# Mutating an antibody Fv against a SpoIIAA-like protein

A phenylalanine projects from a helix of the SpoIIAA-like protein of Desulfobaculum bizertense, and loops from both chains of the starting antibody Fv gather around it.

Target sequence: MIERIVLPQNSEALAFRICEKVTKEEYLDVVRPAAEEAFSGDKKIPLFIEVEPGTSFEVAALFEDSFVALKFHGKISRAAFVADEAWIKNTVSVVKTVLRIDAQTFPHEQRLDAIQWVTQ

Starting Fv: VH: QVQLKESGPGLVAPSQSLSITCTVSGFPLIAYDANWVRQPPEKGLEWLGMISIFGFTFYNSALKSRLSITKDNSKSQVFLKMNSLQTDDTARYYCAMGRHGEGLDYWGQGTLVTVSA VL: NIMMTQSPSSLAVSAGEKVTMSCKSSQSVLQRLIEKNFLAWYQQKPGQSPKLLIYWASTRASGVPDRFTGSGSGTDFTLTINSVQTEDLAVYYCHQYVFLGTFGGGTKLEIK

Predicted starting complex, target first:
Amino acid sequence: MIERIVLPQNSEALAFRICEKVTKEEYLDVVRPAAEEAFSGDKKIPLFIEVEPGTSFEVAALFEDSFVALKFHGKISRAAFVADEAWIKNTVSVVKTVLRIDAQTFPHEQRLDAIQWVTQ
Amino acid sequence: QVQLKESGPGLVAPSQSLSITCTVSGFPLIAYDANWVRQPPEKGLEWLGMISIFGFTFYNSALKSRLSITKDNSKSQVFLKMNSLQTDDTARYYCAMGRHGEGLDYWGQGTLVTVSA
Amino acid sequence: NIMMTQSPSSLAVSAGEKVTMSCKSSQSVLQRLIEKNFLAWYQQKPGQSPKLLIYWASTRASGVPDRFTGSGSGTDFTLTINSVQTEDLAVYYCHQYVFLGTFGGGTKLEIK
Repeated sequence: MIERIVLPQNSEALAFRICEKVTKEEYLDVVRPAAEEAFSGDKKIPLFIEVEPGTSFEVAALFEDSFVALKFHGKISRAAFVADEAWIKNTVSVVKTVLRIDAQTFPHEQRLDAIQWVTQ
Repeated sequence: QVQLKESGPGLVAPSQSLSITCTVSGFPLIAYDANWVRQPPEKGLEWLGMISIFGFTFYNSALKSRLSITKDNSKSQVFLKMNSLQTDDTARYYCAMGRHGEGLDYWGQGTLVTVSA
Repeated sequence: NIMMTQSPSSLAVSAGEKVTMSCKSSQSVLQRLIEKNFLAWYQQKPGQSPKLLIYWASTRASGVPDRFTGSGSGTDFTLTINSVQTEDLAVYYCHQYVFLGTFGGGTKLEIK
């Protein structure tokens, strides 16, 4: 499941909470319209992504996820990833080095730190 | 200059496993999707699978249970493992690379693998 | 899997003639977020590795001559060679990469 959320004291950030099982249709119905709206202007937008433990992804969703970052990387000021699973660090390493996004991972106990960091 | 070179066993007995290494030079492997493609003698191309820039693996559904693709970005190497080989797995095995969302710009020369009793 | 069907399986033409060949997919290869058809064409000359000609259905790869043109959208695609040269003797493959990957069966081009 992908849910668009609103960060405390920052309505400009694009933020998602991801849990349970993620499908291709959720990426198309939730992420695409939200990204098109948020990245329509000239300003770069903070991106905040929270991944709950035990989240699984449909194979088709993994394909779709890989293209969101490609399309919008130039419109992102910073990206915070709140997740405890080890695989997220490899993903963030690619985001930093290939897409050249200022990105950082945070464990769930540091969620408030992530919100403060991403909105600076 | 860009180079991709496959290194494999040449001859394999039936029921054995195949391991092939693709060694990449001239570009950073982390920036490319890595694909494996095979071609049986006098036949067409068959996509085996890929490992994306994000480290996610995707496989031909008919072969998925027998395939494993891994990579080591620091060594500029991509690895193919295939289990339970039979004679109809005889083919030239290619590694091929492309930027995410684009075509496969770079191909190795391929390595011939013959499965014979 | 998305099935890819190429036609004809083979053809022969004289040098200088125009050639068209077809590639059809069982499902759309349009990637909705990128808004590109994830369809590529490859040339494989005898004894050689495949070479990328076209990606995104109609974008020529670097160094590919202007005589090679890709067209189509959705499920129906065409590779056109405007004036065939003798060095164009090859098998031509289409490939979708919108979901997993699938090659077509190939079209063998011969020069009379």

All structures and effects described here are computational predictions, and none is confirmed by experiment. Antibody residues are marked VH or VL and numbered sequentially along each chain; unmarked residues belong to the target.

That phenylalanine, F67, touches VH H100 and the first VL loop, CDR-L1. Nearby, V59, L62 and F63 meet aromatic residues of CDR-H2 and CDR-L3, while V94 and V98 offer VH another nonpolar patch. Each round mutates the parent sequence, meaning the best design so far, and is compared with it.

## Round 1: VL Q31->H

VL Q31 hydrogen-bonds to E64 and rests against F67. Histidine leaves predicted binding essentially unchanged and is not adopted. It keeps both interactions and adds packing against E64, apparently filling much the same role as the amide.

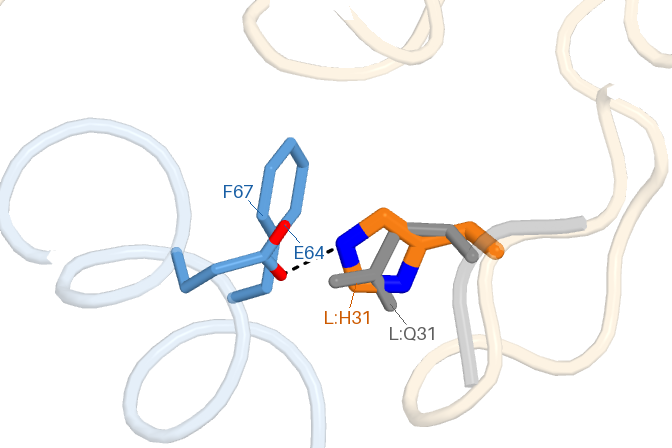
VL Q31->H beside E64 and F67, with the old side chain gray, the new one orange and target residues blue. Here and below, any dashes link polar atoms that lie close in one sampled model; the discussion ignores those that don't recur across predictions.

## Round 2: VL R32->K and VL L33->R

VL R32 touches L28, while VL L33 lies against target R32, F67, V68 and K71, its backbone hydrogen-bonded to K71. The pair is predicted to weaken binding greatly and is discarded. The variant cannot be placed reliably on the target. A positive charge in a leucine's place beside target R32 and K71 is a plausible cause, though neither mutation is tested alone.

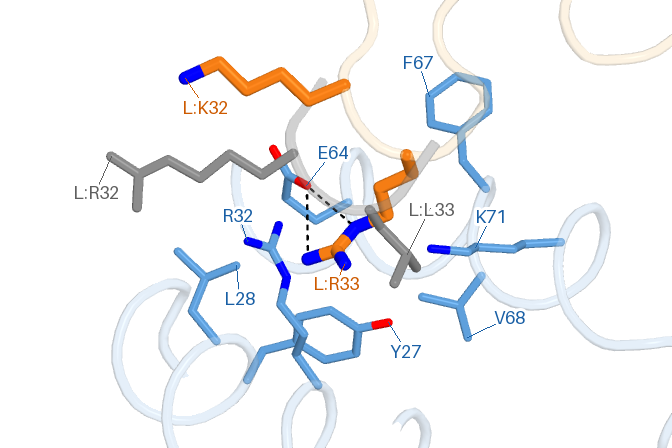
VL R32->K and VL L33->R with target residues including L28, R32, F67, V68 and K71.

## Round 3: VH F54->N and VH H100->I

VH F54 contacts S66 and V94, with a backbone hydrogen bond to N90. VH H100 hydrogen-bonds to the side chain and backbone of S66 and touches F67. Together the mutations are predicted to weaken binding severely, so the parent sequence stands. No dependable binding geometry emerges. Losing nonpolar bulk at one position and hydrogen bonding at the other could each contribute.

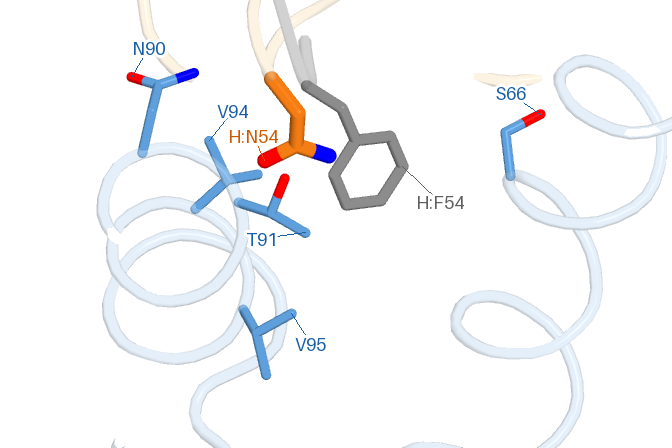
VH F54->N, overlaid on the parent pose, with S66, N90, T91, V94 and V95.

## Round 4: VL R32->L

VL R32 leans on L28. With leucine, predicted binding is about the same, and the mutation is not kept. The L28 contact gives way to a backbone hydrogen bond with target R32, suggesting that the antibody's arginine side chain is dispensable.

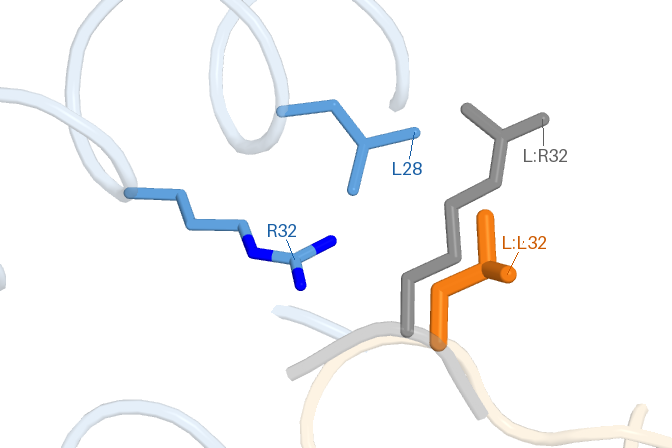
VL R32->L near target L28 and R32.

## Round 5: VH F54->L and VL L100->I

VH F54 sits against S66 and V94, and VL L100 against F63. The pair has no appreciable effect on predicted binding and is left behind. VH L54 touches S66, V95 and L99, while VL I100 makes no stable contact. Neighbors adjust: VH I53 shifts from V94 to V98, VH F56 reaches T91, and VH H100 gains L70 but loses a hydrogen bond to S66. Gains and losses may cancel.

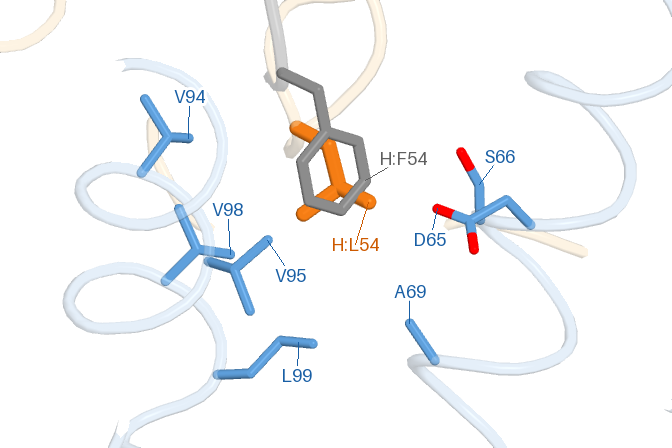
VH F54->L among target residues including S66, V94, V95 and L99.

## Round 6: VH S52->N

VH S52, in CDR-H2, has no consistent contact with the target. Asparagine is predicted to strengthen binding and enters the parent sequence. It only grazes S66, but VH H100 now also meets L70, so the benefit may come indirectly from how the loops settle.

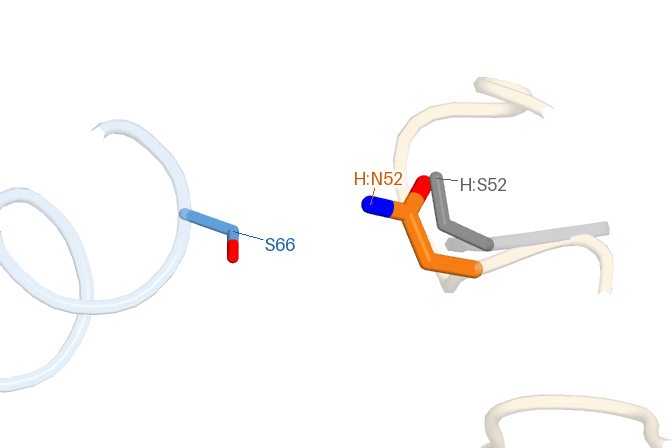
VH S52->N beside S66.

## Round 7: VL F99->W

In the current parent sequence, VL F99 of CDR-L3 touches A60 and F63. Tryptophan is predicted to strengthen binding and is carried forward. It holds those contacts and also reaches V59, probably because the larger ring system covers more of this nonpolar patch.

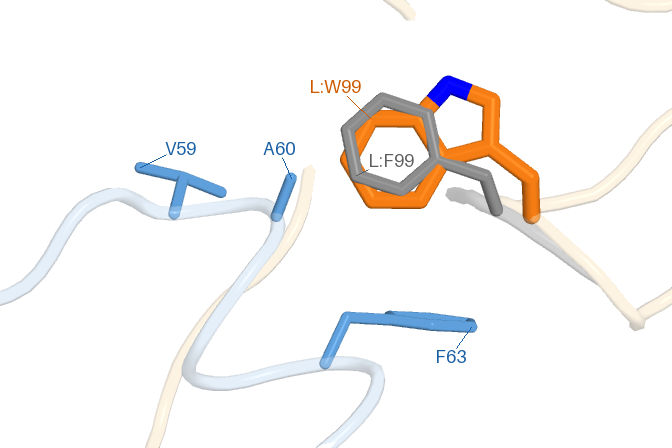
VL F99->W with V59, A60 and F63.

## Round 8: VL Y97->V

VL Y97 makes only glancing contact with F63. Replacing it with valine is predicted to weaken binding sharply, and tyrosine stays. Valine brushes F63 and F67, while VH H100 loses its hydrogen bonds to S66 and VH F56 loses W87. These changes on the other chain suggest that the tyrosine supports the shape of the binding surface.

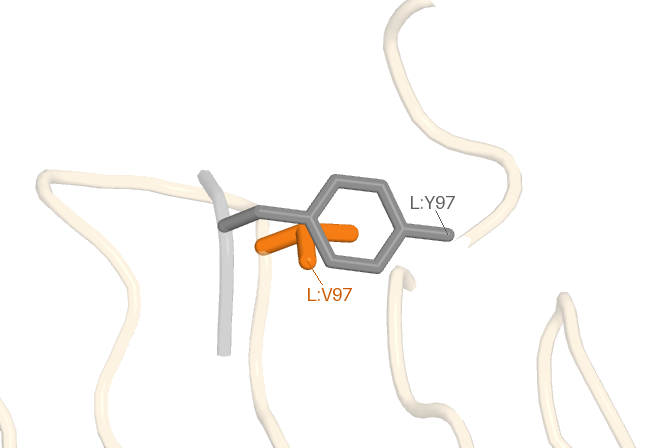
VL Y97->V, with no target residue near enough to be drawn.

## Round 9: VH I53->L and VL V98->N

VH I53 rests on V94, and VL V98 lightly touches F63. The combination is predicted to strengthen binding, and both mutations join the parent sequence. Each new residue touches what its predecessor did, so the contacts neither explain the gain nor show which mutation supplies it.

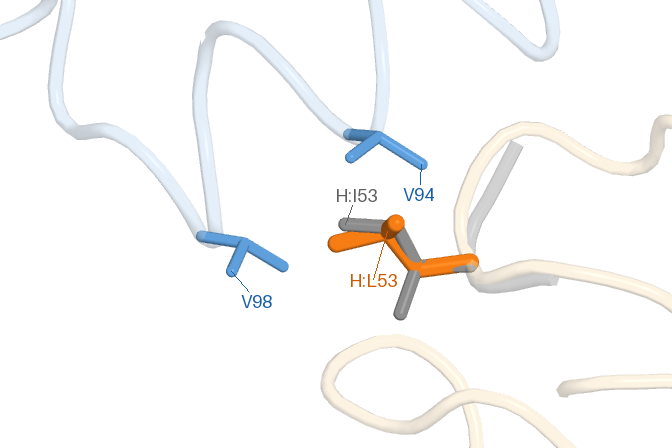
VH I53->L with target V94 and V98.

## Round 10: VH L53->N and VL I34->V

VH L53 contacts V94, while VL I34 spans F67, L70 and K71. These mutations are predicted to weaken binding markedly and are dropped. VH N53 merely skims V94 and V98, as VL V34 does F67. Contacts of VH A31 with V98, VH F54 with V94 and VL L33 with F67 also disappear. A polar residue on one side and a shorter one on the other probably loosen hydrophobic packing, in unknown shares.

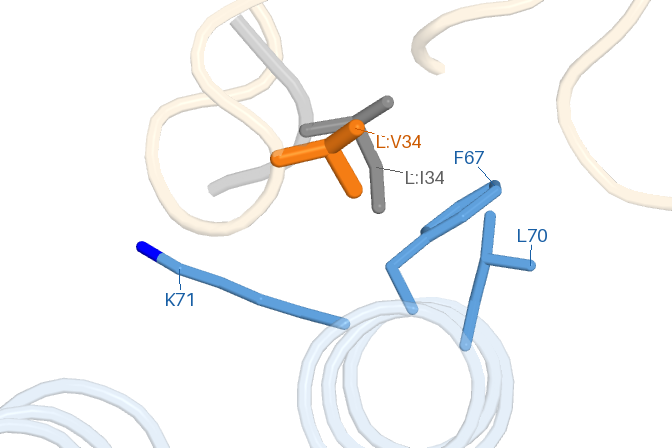
VL I34->V with F67, L70 and K71.

## Round 11: VH F58->G and VL L33->P

VH F58 covers V59, L62 and F63, and VL L33 lies among target R32, F67, V68, K71 and F72. The double mutation is predicted to weaken binding and is not retained. Glycine hardly reaches F63, and VH F56 loses W87. Proline keeps F67, V68 and the backbone bond to K71 and gains E64, but no longer packs against the rest. Reduced nonpolar coverage at either site could be responsible.

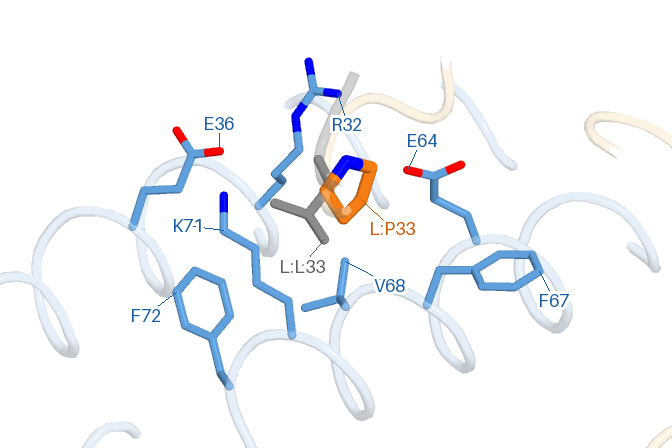
VL L33->P with target residues including R32, E64, F67, V68, K71 and F72.

## Round 12: VL Q31->H

VL Q31 still bonds to E64 and touches F67. In this parent sequence, histidine is predicted to weaken binding and is set aside. It preserves both interactions, but VL I34 loses L70. A small loop displacement may explain why a mutation that is neutral in round 1 carries a cost here.

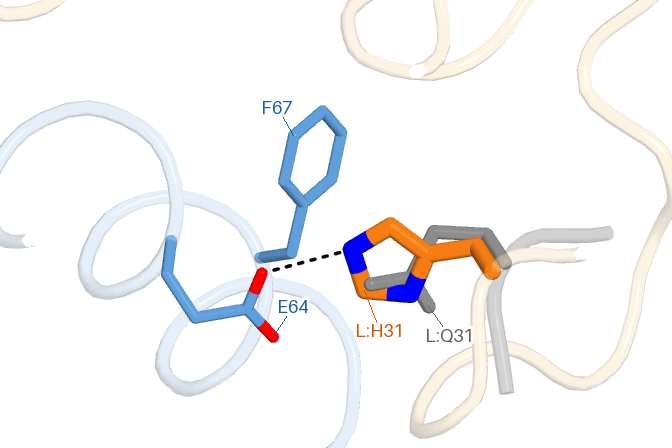
VL Q31->H with E64 and F67.

## Round 13: VH F56->Y and VH F58->R

VH F56 lies against L62 and W87, and VH F58 against V59, L62 and F63. Changing both is predicted to weaken binding greatly, so the phenylalanines remain. Tyrosine only brushes F57, and arginine finds no lasting partner. This hydrophobic surface seems poorly suited to added polarity, although the two effects cannot be separated.

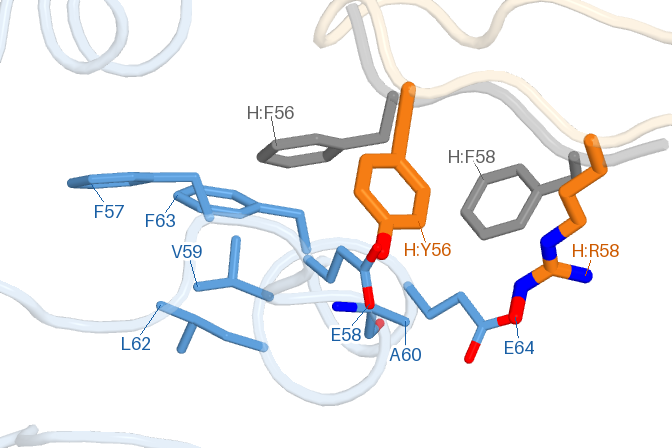
VH F56->Y and VH F58->R with target residues including F57, V59, L62 and F63.

## Round 14: VH F56->M and VH H100->Q

VH F56 touches L62 and W87, while VH H100 hydrogen-bonds to S66 and packs against S66 and F67. The pair is predicted to weaken binding by a wide margin and is rejected. Methionine retains only L62. Glutamine hydrogen-bonds to S66 but leaves F67, and VH F54 loses S66. Hydrogen bonding alone appears insufficient, with ring packing likely important at one or both positions.

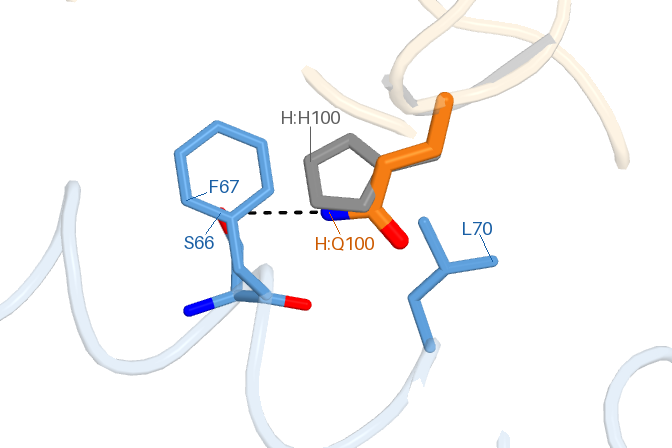
VH H100->Q with S66, F67 and L70.

## Round 15: VH F54->A

VH F54 now contacts S66, T91, V94 and L99. Trimming it to alanine is predicted to weaken binding severely, and the parent sequence is unchanged. Alanine scarcely reaches V94, and VH A31 loses V98. Alongside the tolerated leucine of round 5, this points to a need for hydrophobic bulk.

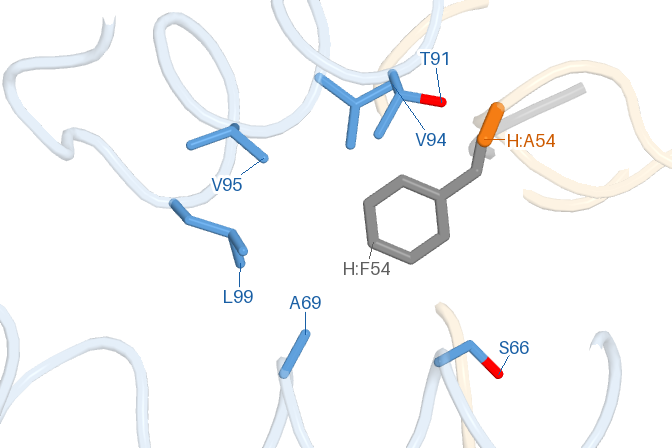
VH F54->A with target residues including S66, T91, V94 and L99.

## Round 16: VH F54->Y and VL Q31->H

VH F54 meets S66, T91, V94 and L99, while VL Q31 engages E64 and F67. Together these mutations are predicted to strengthen binding, and both are kept. Tyrosine holds S66, T91 and V94 but not L99, histidine preserves the glutamine's interactions, and VL I34 again loses L70. Because VL Q31->H alone is unfavorable in this same parent sequence, the gain likely depends on the tyrosine. It retains aromatic bulk, but no new contact accounts for its advantage.

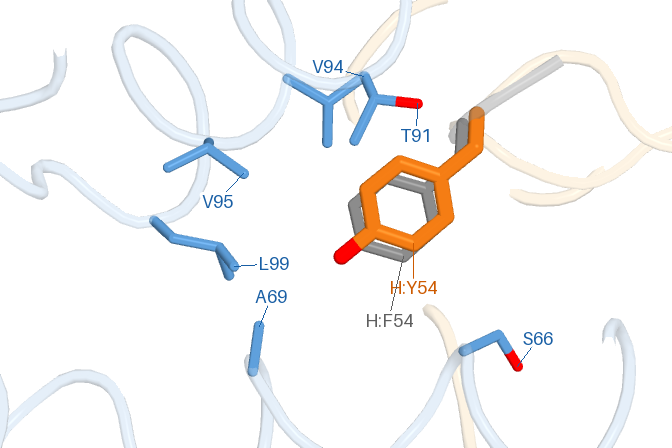
VH F54->Y with target residues including S66, T91, V94 and L99.

## The resulting Fv and the target's preferences

The best design comes from round 16 and carries VH S52->N, VH I53->L, VH F54->Y, VL Q31->H, VL V98->N and VL F99->W. It is predicted to bind far more strongly than the starting Fv, and its interface is modelled with confidence.

Final Fv: VH: QVQLKESGPGLVAPSQSLSITCTVSGFPLIAYDANWVRQPPEKGLEWLGMINLYGFTFYNSALKSRLSITKDNSKSQVFLKMNSLQTDDTARYYCAMGRHGEGLDYWGQGTLVTVSA VL: NIMMTQSPSSLAVSAGEKVTMSCKSSQSVLHRLIEKNFLAWYQQKPGQSPKLLIYWASTRASGVPDRFTGSGSGTDFTLTINSVQTEDLAVYYCHQYNWLGTFGGGTKLEIK

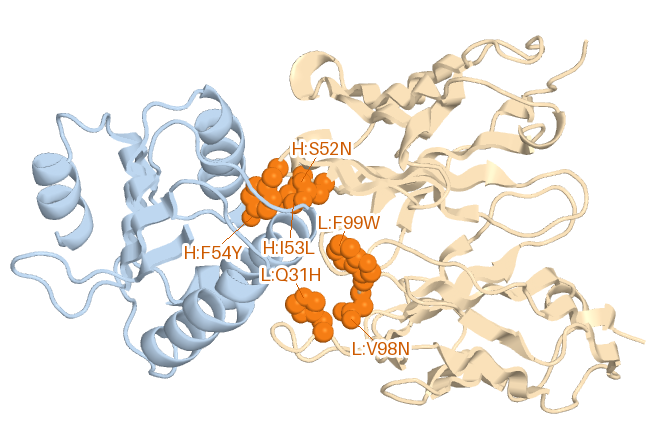
The final complex, with the target pale blue, the Fv pale orange and side chains that differ from the start as orange spheres.

The predictions favor broad nonpolar coverage of the target's helices. The patch from V59 to F63 suits aromatic side chains: VH F56, VH F58 and VL W99. The surface around V94 and V98 suits VH I30, VH A31 and VH L53, together with a bulky residue at VH 54, tyrosine in the best design. F67 is enclosed by VL L33, VL I34 and VL F38, and by VH H100, which combines ring packing with hydrogen bonds to S66. Either glutamine or histidine at VL 31 can bond to E64, with no evidence that histidine helps by itself.

The predictions also favor VH N52 and VL Y97, although both make little direct contact. They argue against small side chains at VH 54 or VL 97. On the less certain evidence of paired mutations, they also discourage charge at VL 33 or VH 58, added polarity at VH 53, shortening VL I34, and removing the rings of VH F56, VH F58 or VH H100.